Mutating a nanobody against a bacterial dUTP diphosphatase

The target was a bacterial dUTP diphosphatase: MTEDAPVLRVKRLRPGARLPTRATEGAAGLDLYACLDGDLTLGPDPVLVPTGIAIELPPGYEAQVRPRSGLSAQGVAVAFGTIDADYRGEVLVTMYTVGTRPPHTVHHGDRIAQLVVARVESPLVQEADELSSTARGPGGHGSTGR

The starting nanobody, numbered sequentially like the target, was: AVQLQASGGGFVQPGGSLRLSCAASGFTSSILAMGWFRQAPGKEREFVSYILWYTGTTYYEDSVKGRFTISRDNSKNTVYLQMNSLRAEDTATYYCAANTGFFFSFKPSDYDYWGQGTQVTVSS

Modelled complex:
């Protein structure tokens, strides 16, 4: 039991769905897996790829769908997405190929994206006539700018 | 011009069935999902069901699961909503909608295109 860690609750929507997993102890995100009845070919037109899961965020947290660097290097894009705290539908990943890259096939169970769950503040926005001074100031130069 | 043509509404007794249709035409952008919403007088428009265009994956609002089935006919660019075991609380104007954007949720604001409503009335 990890009493100090927040819990992300996950519901399987279909029997083939895989729960998000953290690849390494220090990884920032959880792997998201495609949940498909058969192979899906991606082209330049975007496609909503289902994961077969729904999530419940802990209070004060948000979830973001982010690309995986390996897929990005192959020219497979994932649209960055924020999951609202009240969304209980299927987690969907928008995917497509970039430019003139050849079609990419997604298989059931492939890692298609990552899910990052992070604490977030909801600041009040206040207009100000002036901003406070800092040692750096408006110039942005360091002590070695000589 | 982009059009979504909804039809198939009518009057039915409780326990009865109706089949709604929504034909899509004039789209130049890829459709990612199509769905159905409904609105009773004095209420907000609420989600009923969607179907993902490429995979055929479906999702249903809890109160209609097991009674309603969404489907599509790719050759006619048409989605259907088969409504069985209808109840008085299903009475509403039903709207079909299409999403062509990169973000998708249950909210009406995420759907770019809407059809004209078709009235469904369930009463004894």
């Amino acid at each position: 039991m990890t009493e100090d860690a927040p819990v992300l609750r996950v519901k399987r929507l279909r029997p083939g769905a895989r729960l998000p997993t953290r690849a390494t102890e220090g990884a920032a995100g959880l792997d998201l897996y495609a949940c498909l009845d058969g192979d899906l070919t991606l082209g330049p037109d975007p496609v909503l790829v289902p994961t077969g899961i729904a999530i419940e965020l802990p209070p004060g947290y948000e979830a973001q769908v982010r690309p995986r660097s390996g897929l990005s290097a192959q020219g497979v894009a994932v649209a960055f997405g924020t999951i609202d705290a009240d969304y209980r539908g299927e987690v969907l990943v928008t995917m497509y190929t970039v430019g003139t890259r050849p079609p990419h096939t997604v298989h059931h169970g492939d890692r298609i994206a990552q899910l990052v769950v992070a604490r977030v503040e909801s600041p009040l926005v206040q207009e100000a006539d002036e901003l406070s001074s800092t040692a750096r100031g408006p110039g942005g130069h360091g002590s070695t700018g000589r | 011009a982009v059009q979504l043509q909804a039809s198939g509404g009518g009057f039915v007794q409780p326990g009865g069935s109706l089949r709604l249709s929504c034909a899509a035409s004039g789209f130049t952008s890829s459709i990612l999902a199509m769905g159905w919403f409904r609105q009773a007088p004095g209420k907000e428009r609420e989600f009923v069901s969607y179907i993902l265009w490429y995979t055929g994956t479906t999702y249903y609002e809890d109160s209609v699961k097991g009674r309603f089935t969404i489907s599509r006919d790719n050759s006619k660019n048409t989605v259907y909503l088969q409504m069985n075991s209808l109840r008085a609380e299903d009475t509403a104007t039903y709207y079909c909608a299409a999403n062509t954007g990169f973000f998708f949720s249950f909210k009406p604001s995420d759907y770019d295109y809407w059809g004209q409503g078709t009235q469904v009335t369930v009463s004894s």

All structures and changes in binding described here were predicted by computation, and none was confirmed by measurement.

The first step, Y54R, replaced a CDR2 tyrosine that rested against target V47. The predicted result was a large regression from the starting design, which remained the current lead. The variant could not be placed reliably on the target, so its contacts offered no explanation.

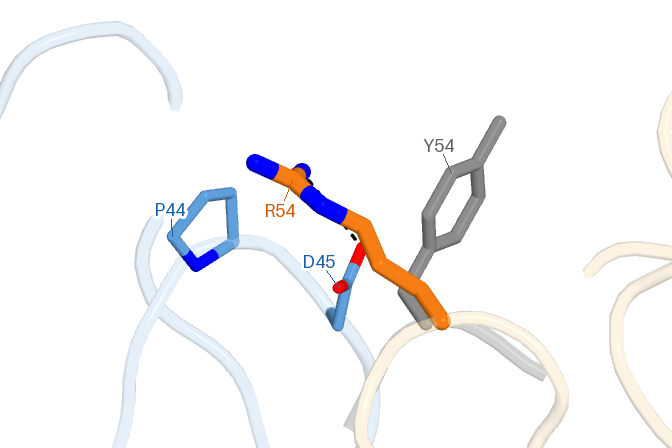
Y54R near target P44 and D45, with the earlier binder overlaid on the new pose, the old side chain gray, the new one orange and target residues blue. Each close-up shows one of several predicted models, with close polar atoms joined by dashes; some don't hold up in repeat predictions, and the text doesn't count them.

Y50L changed a CDR2 tyrosine that only grazed target E90 and L92. Versus the current lead, it was predicted to bind far worse. No dependable binding arrangement emerged, which suggested that the tyrosine mattered more than its light contacts implied.

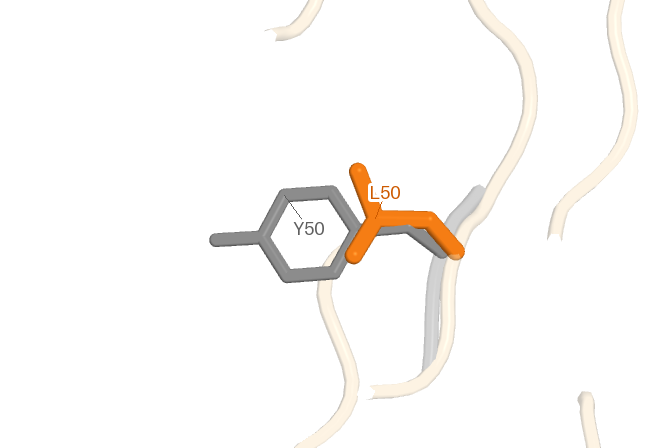
Y50L, with the earlier binder overlaid on the new pose and no target residue near enough to draw.

K107Y replaced a CDR3 lysine that formed a salt bridge with target D84. The prediction made it a loser by a wide margin, with no well-defined complex. Losing the charge pair may have contributed, although later leads managed without that bridge.

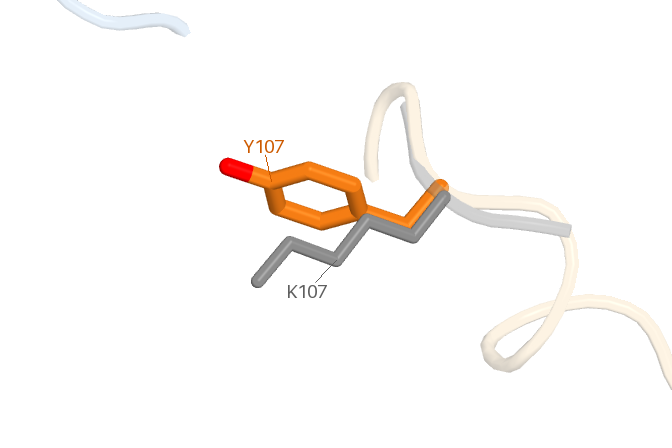
K107Y, with the earlier binder superimposed on the new pose and no target residue within drawing range.

F106L exchanged a CDR3 phenylalanine lying against target Y87 and G89 for leucine. The variant was predicted to engage the target more strongly than the current lead did, and the mutation was carried forward. The leucine only brushed target Y87, so added contact did not explain the gain. A smaller side chain may have fitted more easily beside this target loop.

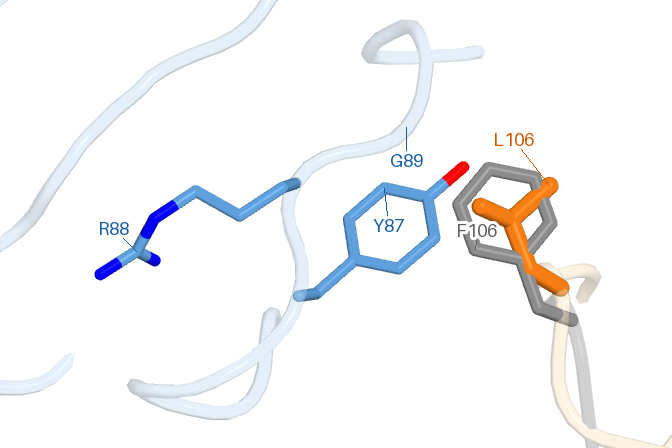
F106L beside target Y87, R88 and G89.

S30Y put a tyrosine in CDR1, where the serine of the current lead lightly touched target D45. The computed outcome was a large regression. The binder's position became uncertain, perhaps because a site suited to a small hydroxyl side chain could not accommodate a ring.

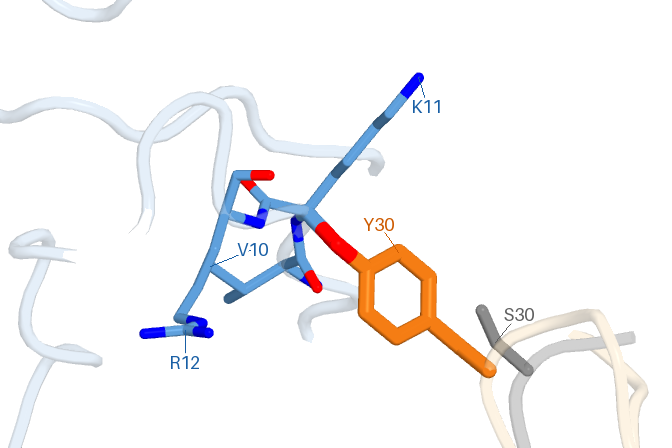
S30Y near target V10, K11 and R12, with the earlier binder overlaid on the new pose.

F103D replaced a CDR3 phenylalanine that had no consistent contact with the target. Compared with the current lead, it was expected to bind far worse. There was no trustworthy complex to inspect, but a carboxylate could have been costly to bury near a nonpolar surface, or could have altered the shape of CDR3.

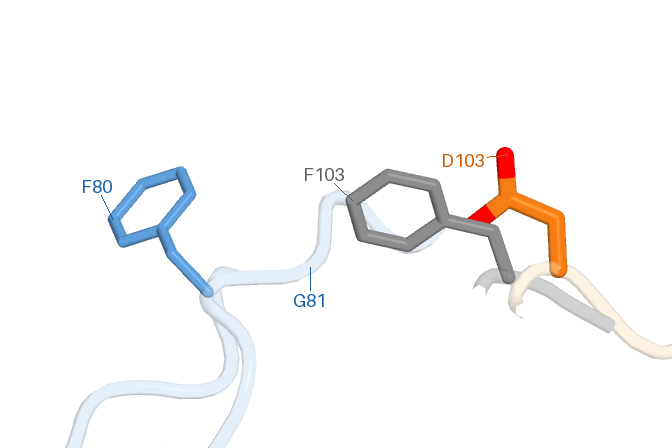
F103D beside target F80 and G81.

Y54R was next made in the binder carrying L106, where Y54 still lay against target V47. The prediction marked it a winner, and it joined the current lead. The arginine kept the V47 contact, reached target L40 and hydrogen-bonded to the backbone of target T41. Its long stem and polar tip plausibly suited this mix of nonpolar side chains and accessible backbone. Only F106L distinguished this variant from that of the first step, so the computed effect depended on the background, for reasons the contacts did not reveal.

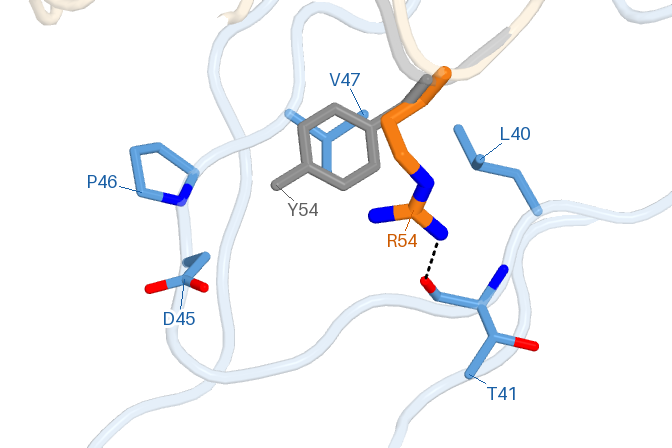
Y54R among target L40, T41, D45, P46 and V47.

S105L changed a CDR3 serine that sat against target Y87. In the model, the variant engaged the target more strongly than the current lead did, and it was kept alongside F106L and Y54R. The leucine settled onto target L48 and L92, probably covering these hydrophobic strand residues as serine could not. Its neighbors in the binder also shifted: F104 left target L48 and met Y87, F103 reached target A79, and F102 lost its backbone hydrogen bond to target T94 and its contact with Y96.

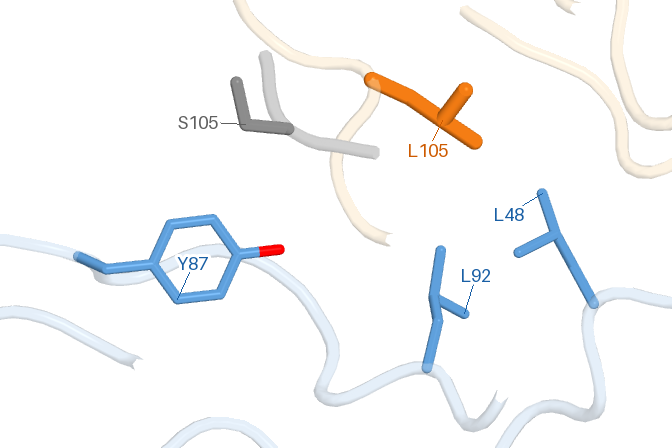
S105L with target L48, Y87 and L92.

R54K substituted lysine for the arginine that touched target L40 and V47 and bonded to the T41 backbone. The predicted result was a regression from the current lead. Lysine retained only V47, while binder F102 lost target P46 and T94, and binder F103 picked up T94. Positive charge alone appeared insufficient without the reach and hydrogen-bonding geometry of arginine.

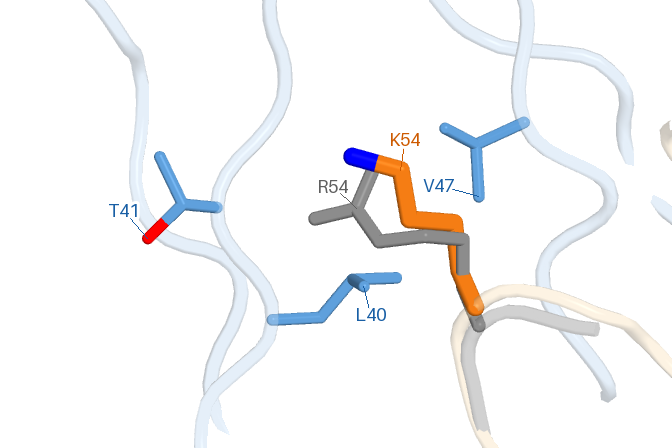
R54K with target L40, T41 and V47.

F103G removed a ring that by now lay across target A79, F80 and G81. Versus the current lead, it was predicted to bind about equally well, and phenylalanine was retained. The glycine made only glancing contact with target L48, but binder F104 gained a backbone hydrogen bond to target Y87 and packing against L92, which may have compensated. The earlier aspartate result therefore seemed more a matter of added charge than of a missing ring, although the backgrounds differed.

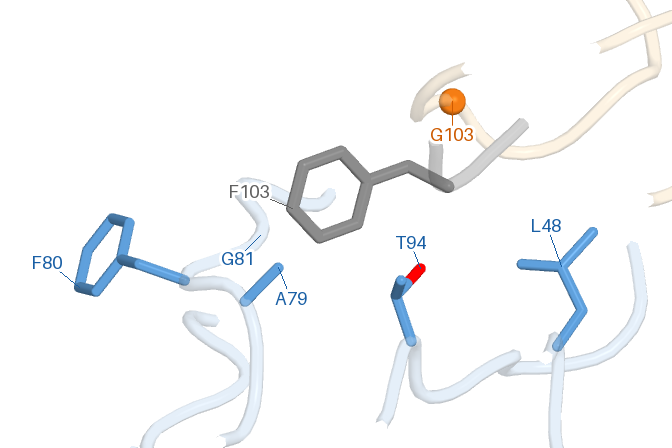
F103G with target L48, A79, F80, G81 and T94.

R54S placed a serine where arginine spanned target L40, T41 and V47. On the prediction, it counted as a loser against the current lead. Like lysine, serine touched only V47, supporting the inference that the L40 contact and the T41 backbone bond gave arginine its advantage in this background.

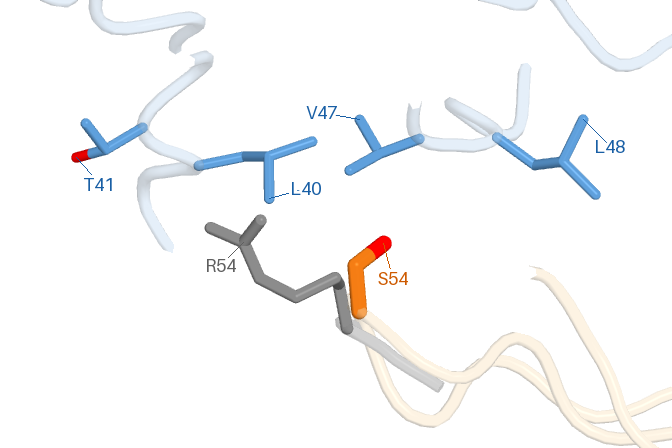
R54S with target L40, T41, V47 and L48.

Y50M replaced the tyrosine that skimmed target E90 and L92 with methionine. The variant was modelled as engaging the target far less strongly than the current lead did. Methionine scarcely reached L92. Binder T57 lost target P50, and binder Y59 gave up target G89 and the R88 backbone for a hydrogen bond to E90. Binder K107 regained its salt bridge with target D84. Together with Y50L, this suggested that a ring at position 50 helped position the neighboring CDR2 residues.

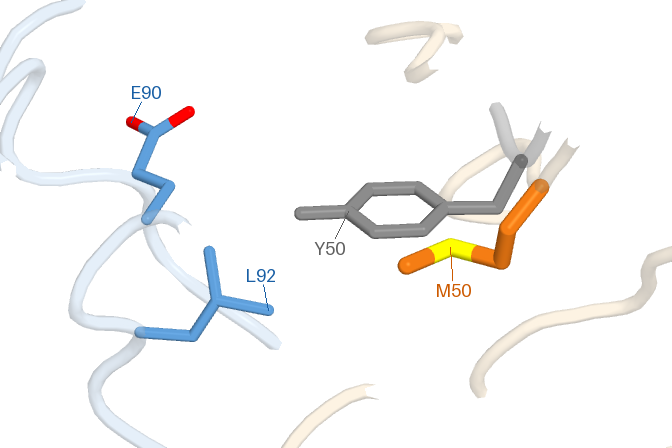
Y50M beside target E90 and L92.

Y50W exchanged the same tyrosine, at the edge of target E90 and L92, for tryptophan. The computed outcome was essentially no change from the current lead, which kept Y50. Tryptophan pressed more fully against both target residues, while binder Y59 lost its hold on target G89 and the R88 backbone. These effects may have cancelled, and the tolerance of tryptophan fitted a preference for an aromatic side chain.

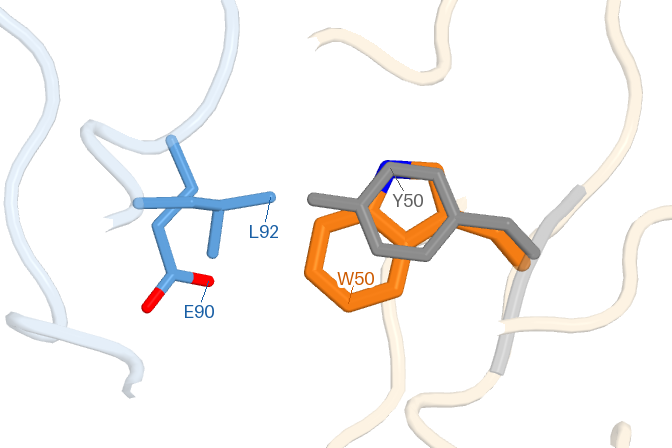
Y50W beside target E90 and L92.

Y59R changed a CDR2 tyrosine that lay against target L13, G89 and E90 and hydrogen-bonded to the backbone of R88. Relative to the current lead, it was predicted to bind worse. Arginine made only faint contact with these residues. In CDR3, F102 lost target P46 and T94, and F103 lost target F80. A flat ring with a hydroxyl probably fitted this surface better than a flexible cation, even with the acidic target E90 nearby.

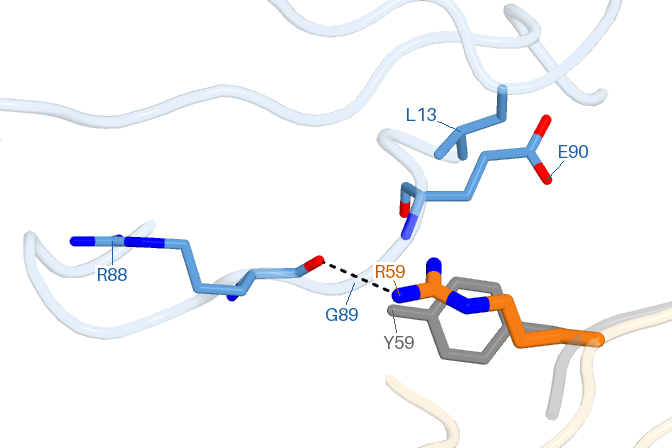
Y59R with target L13, R88, G89 and E90.

L105H replaced the leucine seated on target L48 and L92. The prediction made it a loser against the current lead. Histidine lay against target Y87 instead, as serine had, and binder F104 lost its own contact there. Binder F102 gained target Y96 and binder K107 paired with target D84, but these apparently did not repay the loss of leucine's hydrophobic packing.

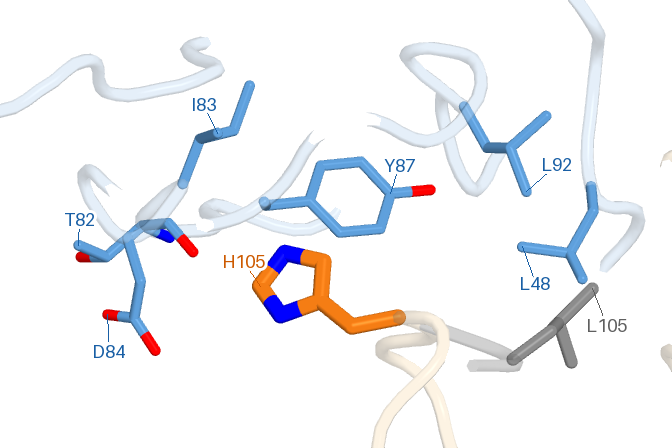
L105H with target L48, T82, I83, D84, Y87 and L92.

The best design of the series combined Y54R, S105L and F106L. It had a confidently modelled interface and was predicted to bind far better than the start.

Its sequence was: AVQLQASGGGFVQPGGSLRLSCAASGFTSSILAMGWFRQAPGKEREFVSYILWRTGTTYYEDSVKGRFTISRDNSKNTVYLQMNSLRAEDTATYYCAANTGFFFLLKPSDYDYWGQGTQVTVSS

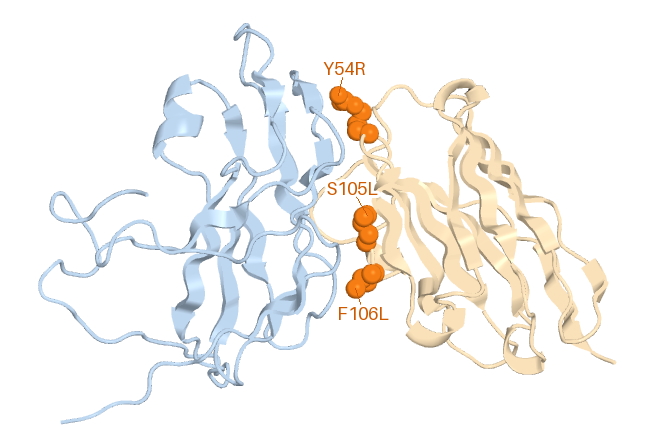
The whole final complex, with the target pale blue, the binder pale orange and the side chains that differ from the start as orange spheres.

The predictions favored a binder that covered the target's hydrophobic strand residues L48, P50 and L92 and made backbone hydrogen bonds around them. Binder L32, L52 and T57 contributed to that cover but were never varied, while leucine at 105 was preferred to serine or histidine. In CDR2, the favored residues were tyrosine at 59, bonding to the target R88 backbone, an aromatic at 50 and, once L106 was present, arginine at 54, reaching target L40 and the T41 backbone. Beside target Y87, leucine at 106 was preferred to phenylalanine. Binder F102 and F104 supplied further packing, whereas the ring at 103 was dispensable.

The binder substitutions to avoid, according to the predictions, were leucine or methionine at 50, lysine or serine at 54, arginine at 59, aspartate at 103, and tyrosine in place of S30 or K107. Several of the largest predicted losses arose at positions with little direct contact, so a light touch on this target did not mean a residue was free to change.